Engineer: The target is a DUF1579 domain-containing protein from Saprospiraceae, possibly just one domain of it. The site covers several strands and nearby loops, including stretches at both ends of the chain. The binder is a nanobody, and numbering runs sequentially along each chain.

Target sequence: MKKEIENKDFQYEYTGAQYSERELLFKGLKPLTGKQLRKLITNKTVYGDYTMGYKFIADIHESGDTEGINHVGSRDFGKWTIDEDANTLQLVWENHWLDTVTRAYEMNGHIEFYDVDTGRWRTSFKIFENWEKE

Starting nanobody: QVQLVETGGGLVQAGGSLRLSCAASGNISNFRVMGWYRQAPGKQRELVAAIFRGGIAFYADSVQGRFTISRDNAKNAVYLQMNSLTPEDTAVYFCNAALSRRVLGGDGGEYWGQGTQVTVSS

Predicted complex (target, then binder):
Amino acid sequence: MKKEIENKDFQYEYTGAQYSERELLFKGLKPLTGKQLRKLITNKTVYGDYTMGYKFIADIHESGDTEGINHVGSRDFGKWTIDEDANTLQLVWENHWLDTVTRAYEMNGHIEFYDVDTGRWRTSFKIFENWEKE
Amino acid sequence: QVQLVETGGGLVQAGGSLRLSCAASGNISNFRVMGWYRQAPGKQRELVAAIFRGGIAFYADSVQGRFTISRDNAKNAVYLQMNSLTPEDTAVYFCNAALSRRVLGGDGGEYWGQGTQVTVSS
């Protein structure tokens, strides 16, 4: 095996705007619990989409920190918090990439996040990679 | 002190290929993300490709399918294989690498190379 790490090519249709939260509920999907979500995303590097068609890669660190870069080279840093009583994920970014409180749905190997107040789609996590401890 | 050193730029005819290399000098840990930006005369600098420690990567739409980014974590090096080059790829290409903010605090450690010229003639 070569020592170089080549990327895994990442091409798929943008899916976050395809369904409303109401449509997911009509299809019989239920939100992930906070415990389920924490298990899925903690200490992952995730690749996905967020509003306005932006693509991103972000680290979701067990400390509650997150760091990311989007497809135009913008970087941001923030905090993520899961409320296990409300089953929500909160994101707060220093440069306000995507400040939101969401419910999460697992769909087709992705996690789709919907704003708890409006029900609008906010972000998708689509590819997950474990990352090495520091 | 960390310095990023780019090599592999030059002049090439349209349809040709180049491979850019960038390695960190100095005593430093693994970068969280390494990548390449480019800037053509009169244009804003743009991301070309970035690759994370484990291999997840971005590509600009304009280079998808033609360019391949890779990295060697043991050497703190990043590479860009550029195939099917067109004159629109002419630019100064800059290596970029960043440590995690969690490791360094503040805004994290972000480092830039001095750039290497790539010129694609018709």
């Amino acid at each position: 095996m070569k020592k170089e790490i080549e990327n895994k090519d990442f091409q798929y249709e943008y899916t976050g705007a395809q369904y409303s939260e109401r449509e997911l509920l009509f299809k019989g999907l239920k939100p992930l619990t906070g415990k389920q979500l924490r298990k899925l995303i903690t200490n992952k590097t995730v690749y996905g989409d967020y509003t306005m068609g932006y693509k991103f890669i972000a680290d979701i660190h067990e400390s509650g920190d997150t760091e990311g870069i989007n497809h135009v080279g913008s970087r941001d840093f923030g905090k993520w918090t899961i409320d296990e009583d409300a089953n929500t994920l909160q994101l707060v970014w220093e440069n306000h990439w995507l400040d939101t409180v969401t419910r999460a749905y697992e769909m087709n190997g992705h996690i789709e996040f919907y704003d708890v107040d409006t029900g609008r789609w906010r972000t998708s996590f689509k590819i997950f990679e474990n990352w090495e401890k520091e | 002190q960390v310095q990023l050193v780019e090599t592999g730029g030059g002049l090439v005819q349209a349809g040709g290929s180049l491979r850019l290399s960038c390695a960190a000098s100095g005593n430093i840990s693994n970068f969280r993300v390494m990548g390449w930006y480019r800037q053509a005369p009169g244009k804003q600098r743009e991301l070309v490709a970035a690759i994370f420690r484990g291999g997840i990567a971005f590509y600009a739409d304009s280079v998808q399918g033609r360019f391949t980014i890779s990295r060697d974590n043991a050497k703190n090096a990043v590479y860009l294989q550029m195939n099917s080059l067109t004159p629109e790829d002419t630019a100064v290409y800059f290596c970029n690498a960043a440590l995690s903010r969690r490791v360094l605090g503040g805004d994290g450690g972000e480092y830039w190379g001095q750039g290497t010229q790539v010129t694609v003639s018709s």

How do they meet?

Analyst: Every structure and binding outcome here is a computed prediction, not a measurement. The binder's CDR2 lays Phe52, Ile56 and Phe58 over a largely hydrophobic patch around target Tyr47, Ile57 and Ile69. Arg32 in CDR1 and Ser100 and Arg101 in CDR3 meet acidic target residues, while the framework runs alongside the target's N-terminal stretch.

Engineer: The first round combines R53A, F58Y and S100D. How do they alter the interaction?

Analyst: The predicted interaction is greatly diminished, so the starting design remains the current lead. Binder Arg53 only grazes the target, whereas Phe58 sits in the hydrophobic patch and Ser100 hydrogen-bonds to target Glu67. An aspartate could repel that glutamate, but the variant cannot be placed reliably, so its contacts offer no explanation.

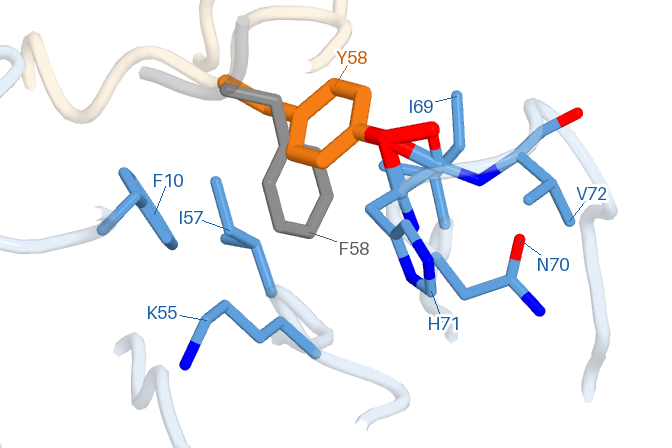
F58Y, with the old side chain gray, the new one orange, and target residues including Lys55, Ile57 and His71 blue. In every panel, a dashed line is a polar contact in that particular model; the text goes by what most predictions agree on, which may be fewer bonds.

Engineer: Is the Y59R variant a stronger or weaker binder than the current lead?

Analyst: Stronger, by prediction, and it is carried forward. This CDR2 position loses its hydrogen bond to target Asn7 but still rests against it. Binder Ile69, in the framework, gains packing and backbone hydrogen bonds with the same asparagine, so the benefit may be indirect.

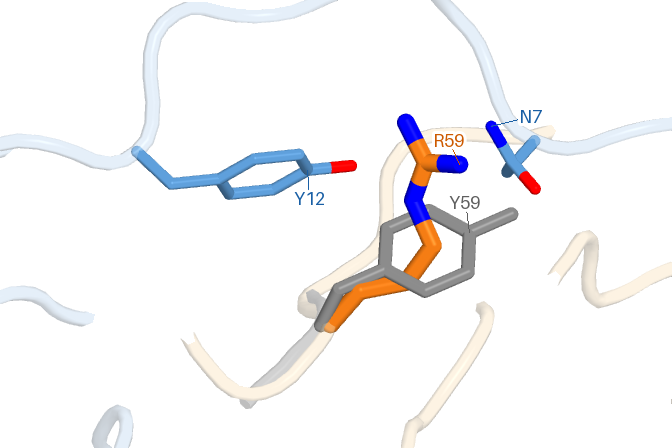
Y59R with target Asn7 and Tyr12.

Engineer: F58I, R59F and R102S: keep or toss, binding-wise?

Analyst: Keep; predicted binding improves, making this the current lead. Binder Ile58 retains the phenylalanine's contacts except target Tyr12, and Phe59 still lies against target Asn7. In CDR3, Ser102 gives up the arginine's contacts with target His61, Ser63 and Asp65. Those appear dispensable, though no single replacement can take the credit.

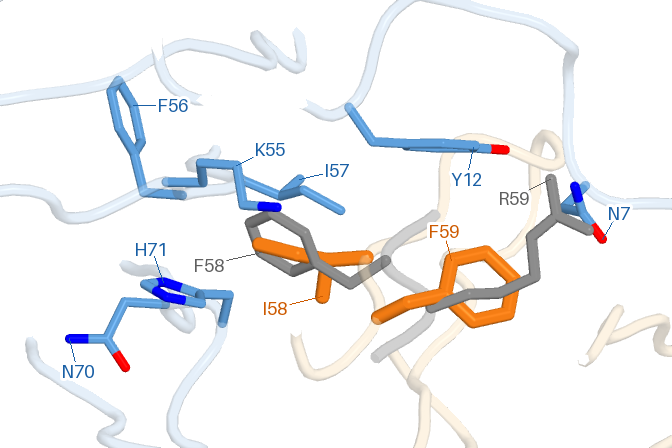
F58I and R59F with target Asn7, Tyr12, Lys55, Ile57 and His71.

Engineer: Give me a call on F52L, I56V and F59Y: keep, cut or indifferent?

Analyst: Cut; modelled binding worsens sharply. Binder Leu52 loses target Ile69, Val56 holds Tyr47 but loses Thr45, Ile57 and Glu129, and Tyr59 hardly reaches target Asn7. The nanobody shifts, and its own Ile69 loses the hydrogen bonds to that asparagine. Trimming two hydrophobic side chains together may loosen the seating of CDR2.

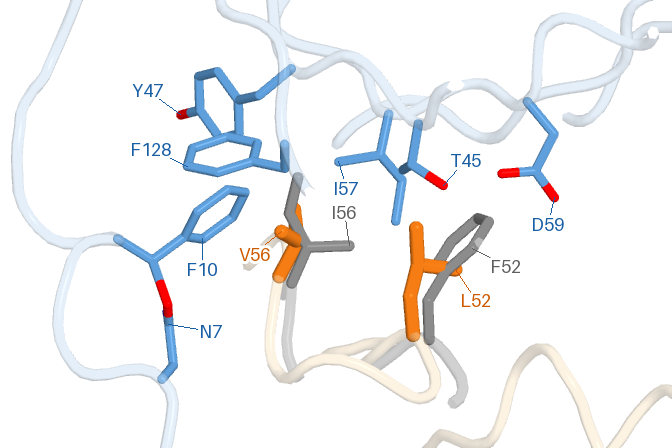
I56V and F52L with target Thr45, Tyr47 and Ile57.

Engineer: How would you categorise R32L with S100H: affinity-enhancing, reducing or neutral?

Analyst: Strongly affinity-reducing, as computed. Binder Leu32 loses the arginine's hydrogen bond to target Thr45 and salt bridge to Asp59. Binder His100 hydrogen-bonds to Asp59 as well as Glu67, and both new side chains press against target Glu67 and Trp131. Crowding those acids without a firm positive charge nearby may be costly despite the added contacts.

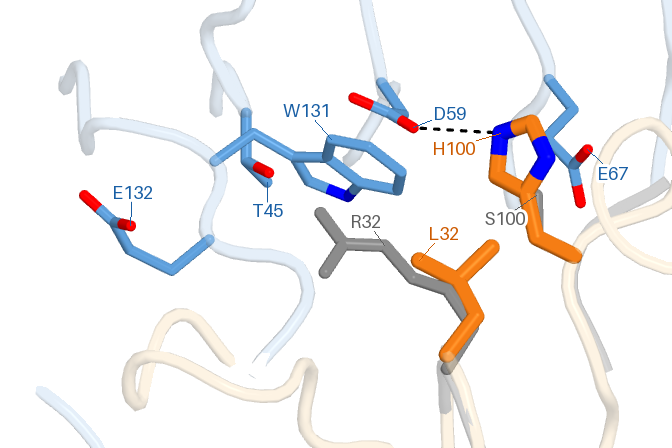
R32L and S100H with target Thr45, Asp59, Glu67 and Trp131.

Engineer: What does F52I alone do to the interaction?

Analyst: It leaves the predicted interaction essentially unaltered, and Phe52 stays. The isoleucine still touches target Thr45 and Ile57 but loses Ile69, while binder Val103 picks up target His61. An aromatic ring therefore seems optional at this CDR2 position.

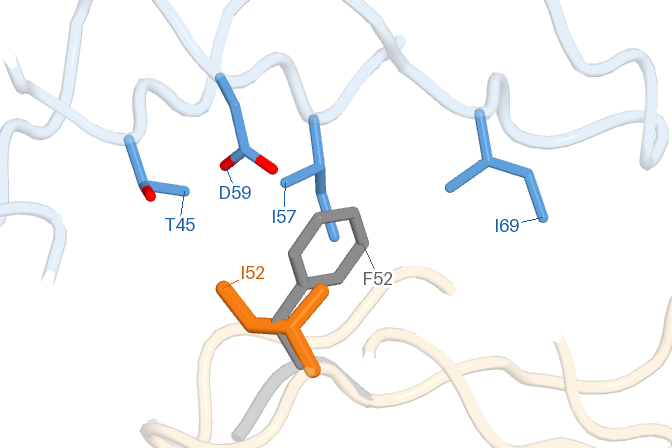
F52I with target Thr45, Ile57, Asp59 and Ile69.

Engineer: With G55P, I56V and L99N, is the binder stronger or weaker?

Analyst: Neither; it is predicted to be about on par with the current lead, which stands. Proline has no backbone NH, and binder position 55 loses its backbone hydrogen bond with target Lys8, instead bonding to Asn7 and touching Ile5 and Glu129. Binder Val56 loses only target Thr45, and the backbone of Asn99 in CDR3 bonds to target Arg75. Gains and losses may cancel, but valine at 56 is evidently tolerable in this company.

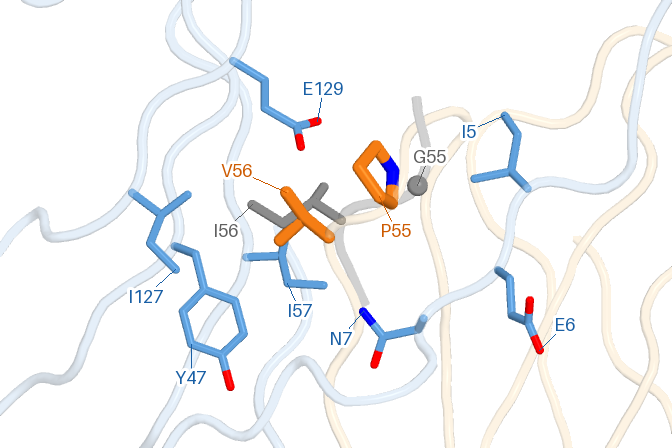
I56V and G55P with target Ile5, Asn7, Tyr47, Ile57 and Glu129.

Engineer: R32L together with G55P: keep or toss?

Analyst: Either; computed binding hardly moves, so the current lead is unchanged. Binder Leu32 trades the bonds to target Thr45 and Asp59 for contact with Glu67, and Pro55 trades the Lys8 bond for packing against target Ile5 and Glu129. Binder Arg53 takes over the Asp59 salt bridge, which may compensate. This casts suspicion on S100H in the earlier pairing, without isolating it.

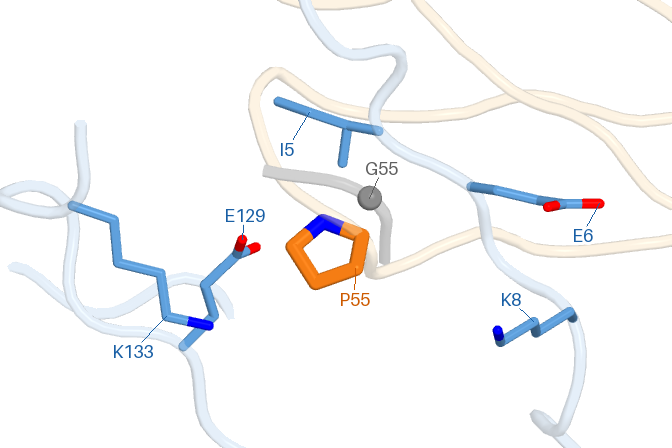
G55P with target Ile5, Lys8 and Glu129.

Engineer: What is your call on G54Q, A57G and E110D?

Analyst: Indifferent; predicted binding is flat, and none is carried forward. In CDR2, Gln54 gains hydrogen bonds to target Thr45 and the Asn130 backbone, while Gly57 loses the alanine's packing against target Asn7. Asp110 in CDR3 forms a salt bridge with target Arg75. However, binder Arg32 and Gly108 lose their hydrogen bonds to Thr45 and Arg75, so the target may largely be exchanging partners.

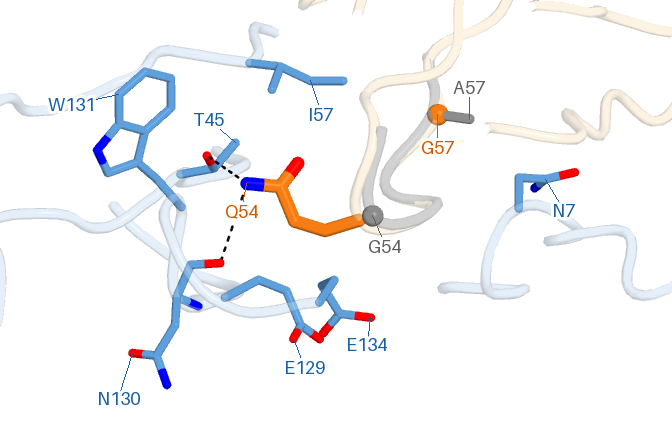
G54Q and A57G with target Asn7, Thr45, Glu129 and Asn130.

Engineer: Which affinity category fits F59K, R101D and L104N?

Analyst: Affinity-reducing, by a wide predicted margin. Binder Arg101 lies against target Phe77, pairs with Glu94 and bonds through its backbone to Glu67. Aspartate loses all of that, plausibly because it is short and negative among acids. Binder Lys59 also slips off target Asn7, so the blame may be shared. Position 104 makes no lasting contact before or after.

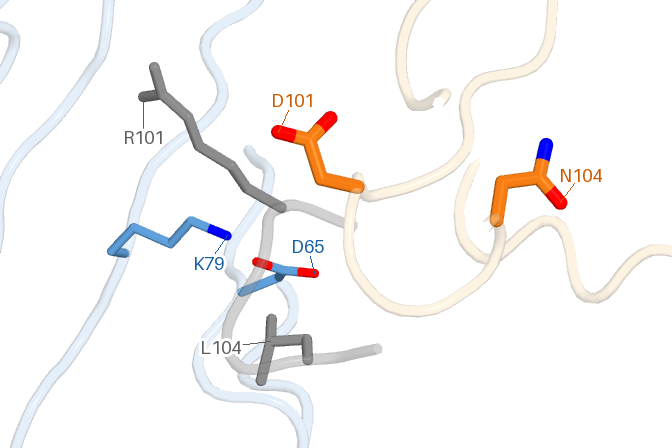
R101D and L104N with target Asp65 and Lys79, the old binder overlaid on the new pose.

Engineer: How do A50V, I56V and S100K change the interaction?

Analyst: The modelled interaction is much diminished. Binder Lys100 loses the serine's hydrogen bond to target Glu67 and finds no stable partner, despite its complementary charge. In CDR2, Val50 finds none either, Val56 loses target Thr45 and Glu129, and Phe52 and Ile58 shed some packing. Fit may matter more than charge at 100, though the replacements are not separated.

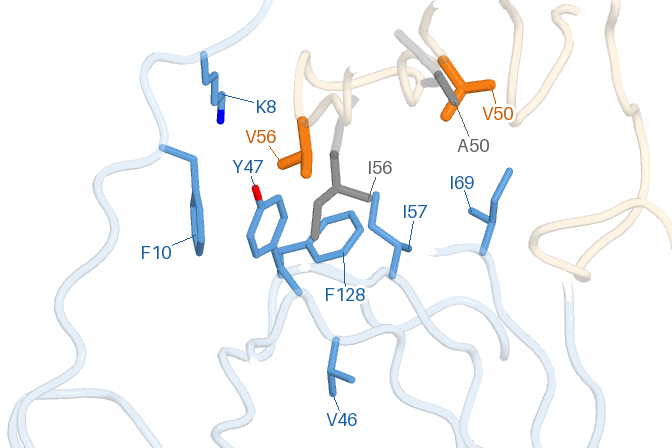
I56V and A50V with target Tyr47, Ile57 and Ile69.

Engineer: Is the variant with G55S and A98S stronger or weaker than the current lead?

Analyst: Stronger in the prediction, and both replacements go forward. Binder Ser55 preserves the backbone hydrogen bond with target Lys8, touches Asn7, and bonds to Glu129 through both backbone and side chain. Ser98 in CDR3, like the alanine, only brushes target Arg75. Binder Ile56 also gains target Ile127, and framework Gln64 gains contacts with target Tyr12 and Glu13. A small hydroxyl suits a neighbouring glutamate, but neither serine is tested alone.

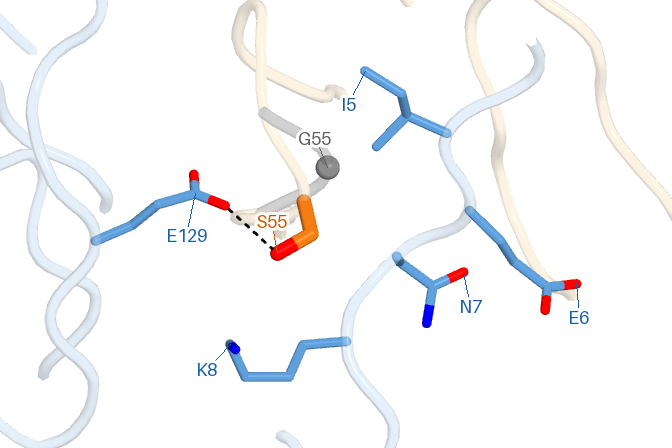
G55S with target Asn7, Lys8 and Glu129.

Engineer: G54L plus R101L: keep or toss?

Analyst: Toss; expected binding worsens greatly. Binder Leu101 retains the contacts with target Glu67 and Phe77 but cannot form the Glu94 salt bridge. Binder Leu54 puts a nonpolar group against target Glu129 and Glu134, where glycine makes little contact. Either change could be a poor match for these acidic surroundings.

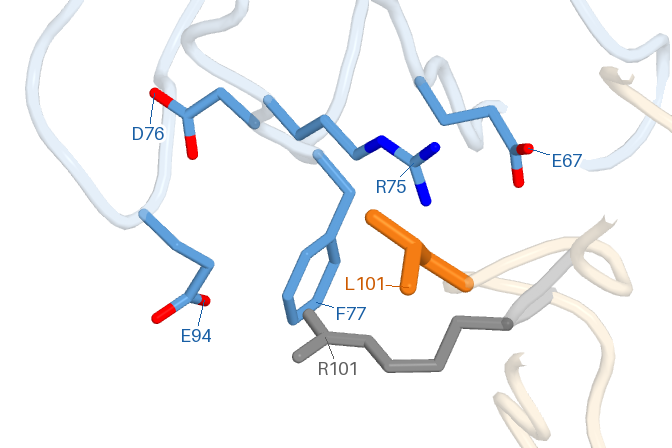
R101L with target Glu67, Phe77 and Glu94.

Engineer: Keep, cut or indifferent on S100T, R101N and S102E?

Analyst: Cut; predicted binding falls steeply. Binder Thr100 loses the hydrogen bond to target Glu67, Asn101 holds only target Phe77, and Glu102 settles on nothing. Removing a positive charge and adding a negative one probably makes CDR3 less suited to this acidic area.

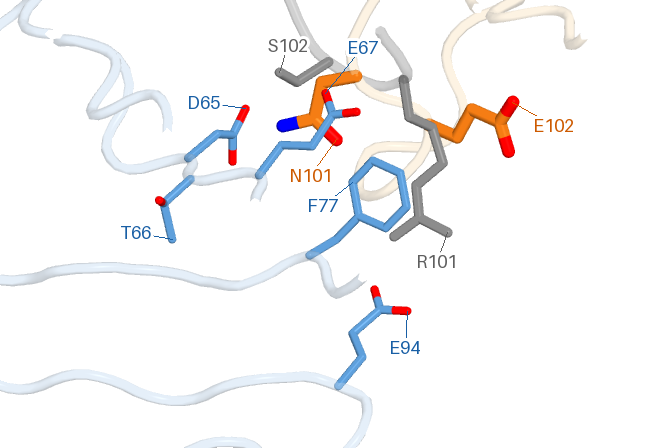
R101N and S102E with target Asp65, Glu67, Phe77 and Glu94.

Engineer: Categorise I58P: affinity-enhancing, reducing or neutral?

Analyst: Severely affinity-reducing, as modelled. Binder Ile58 touches target Lys55, Phe56, Ile57, Asn70 and His71, whereas proline touches only Ile57 and Phe10. The nanobody moves, and its Phe59 loses target Asn7 and Tyr12. Since both phenylalanine and isoleucine fit here, proline's shorter reach and constrained backbone are likely causes.

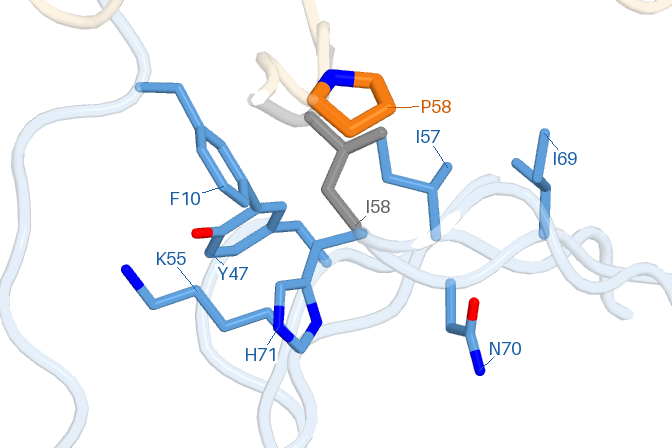
I58P with target Phe10, Lys55, Ile57, Asn70 and His71.

Engineer: Which design comes out best overall?

Analyst: The round twelve design, predicted to bind far better than the start, with a confidently modelled interface. Its net replacements are G55S, F58I, Y59F, A98S and R102S.

Final sequence: QVQLVETGGGLVQAGGSLRLSCAASGNISNFRVMGWYRQAPGKQRELVAAIFRGSIAIFADSVQGRFTISRDNAKNAVYLQMNSLTPEDTAVYFCNASLSRSVLGGDGGEYWGQGTQVTVSS

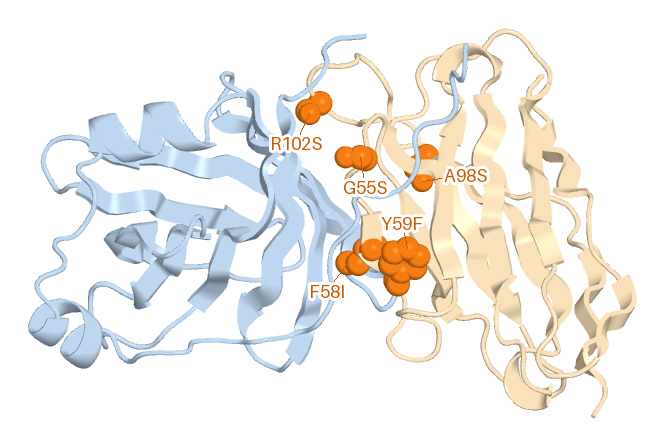
The whole final complex, target pale blue and binder pale orange, with side chains that differ from the start as orange spheres.

Engineer: So what does this target want from a binder?

Analyst: The predictions favor hydrophobic side chains at binder positions 52, 56 and 58, covering the patch around target Tyr47, Ile57 and Ile69. Phenylalanine or isoleucine serves at 52, and isoleucine at the other two. Beside them, the favored design has Ser55 bonding to target Lys8 and Glu129, while Phe59 and the framework backbone hold target Asn7.

On the acidic side, they favor a small serine at 100 for target Glu67 and a long, positive arginine at 101 for target Phe77 and Glu94. Every round altering either fares far worse, though always with other replacements present. Binder Arg102 seems unnecessary, and Arg32 looks replaceable when another arginine reaches target Asp59.

The predictions argue against proline at 58 and, less directly, against trimming 52 and 56 together, enlarging 100, or putting acidic residues at 100 to 102.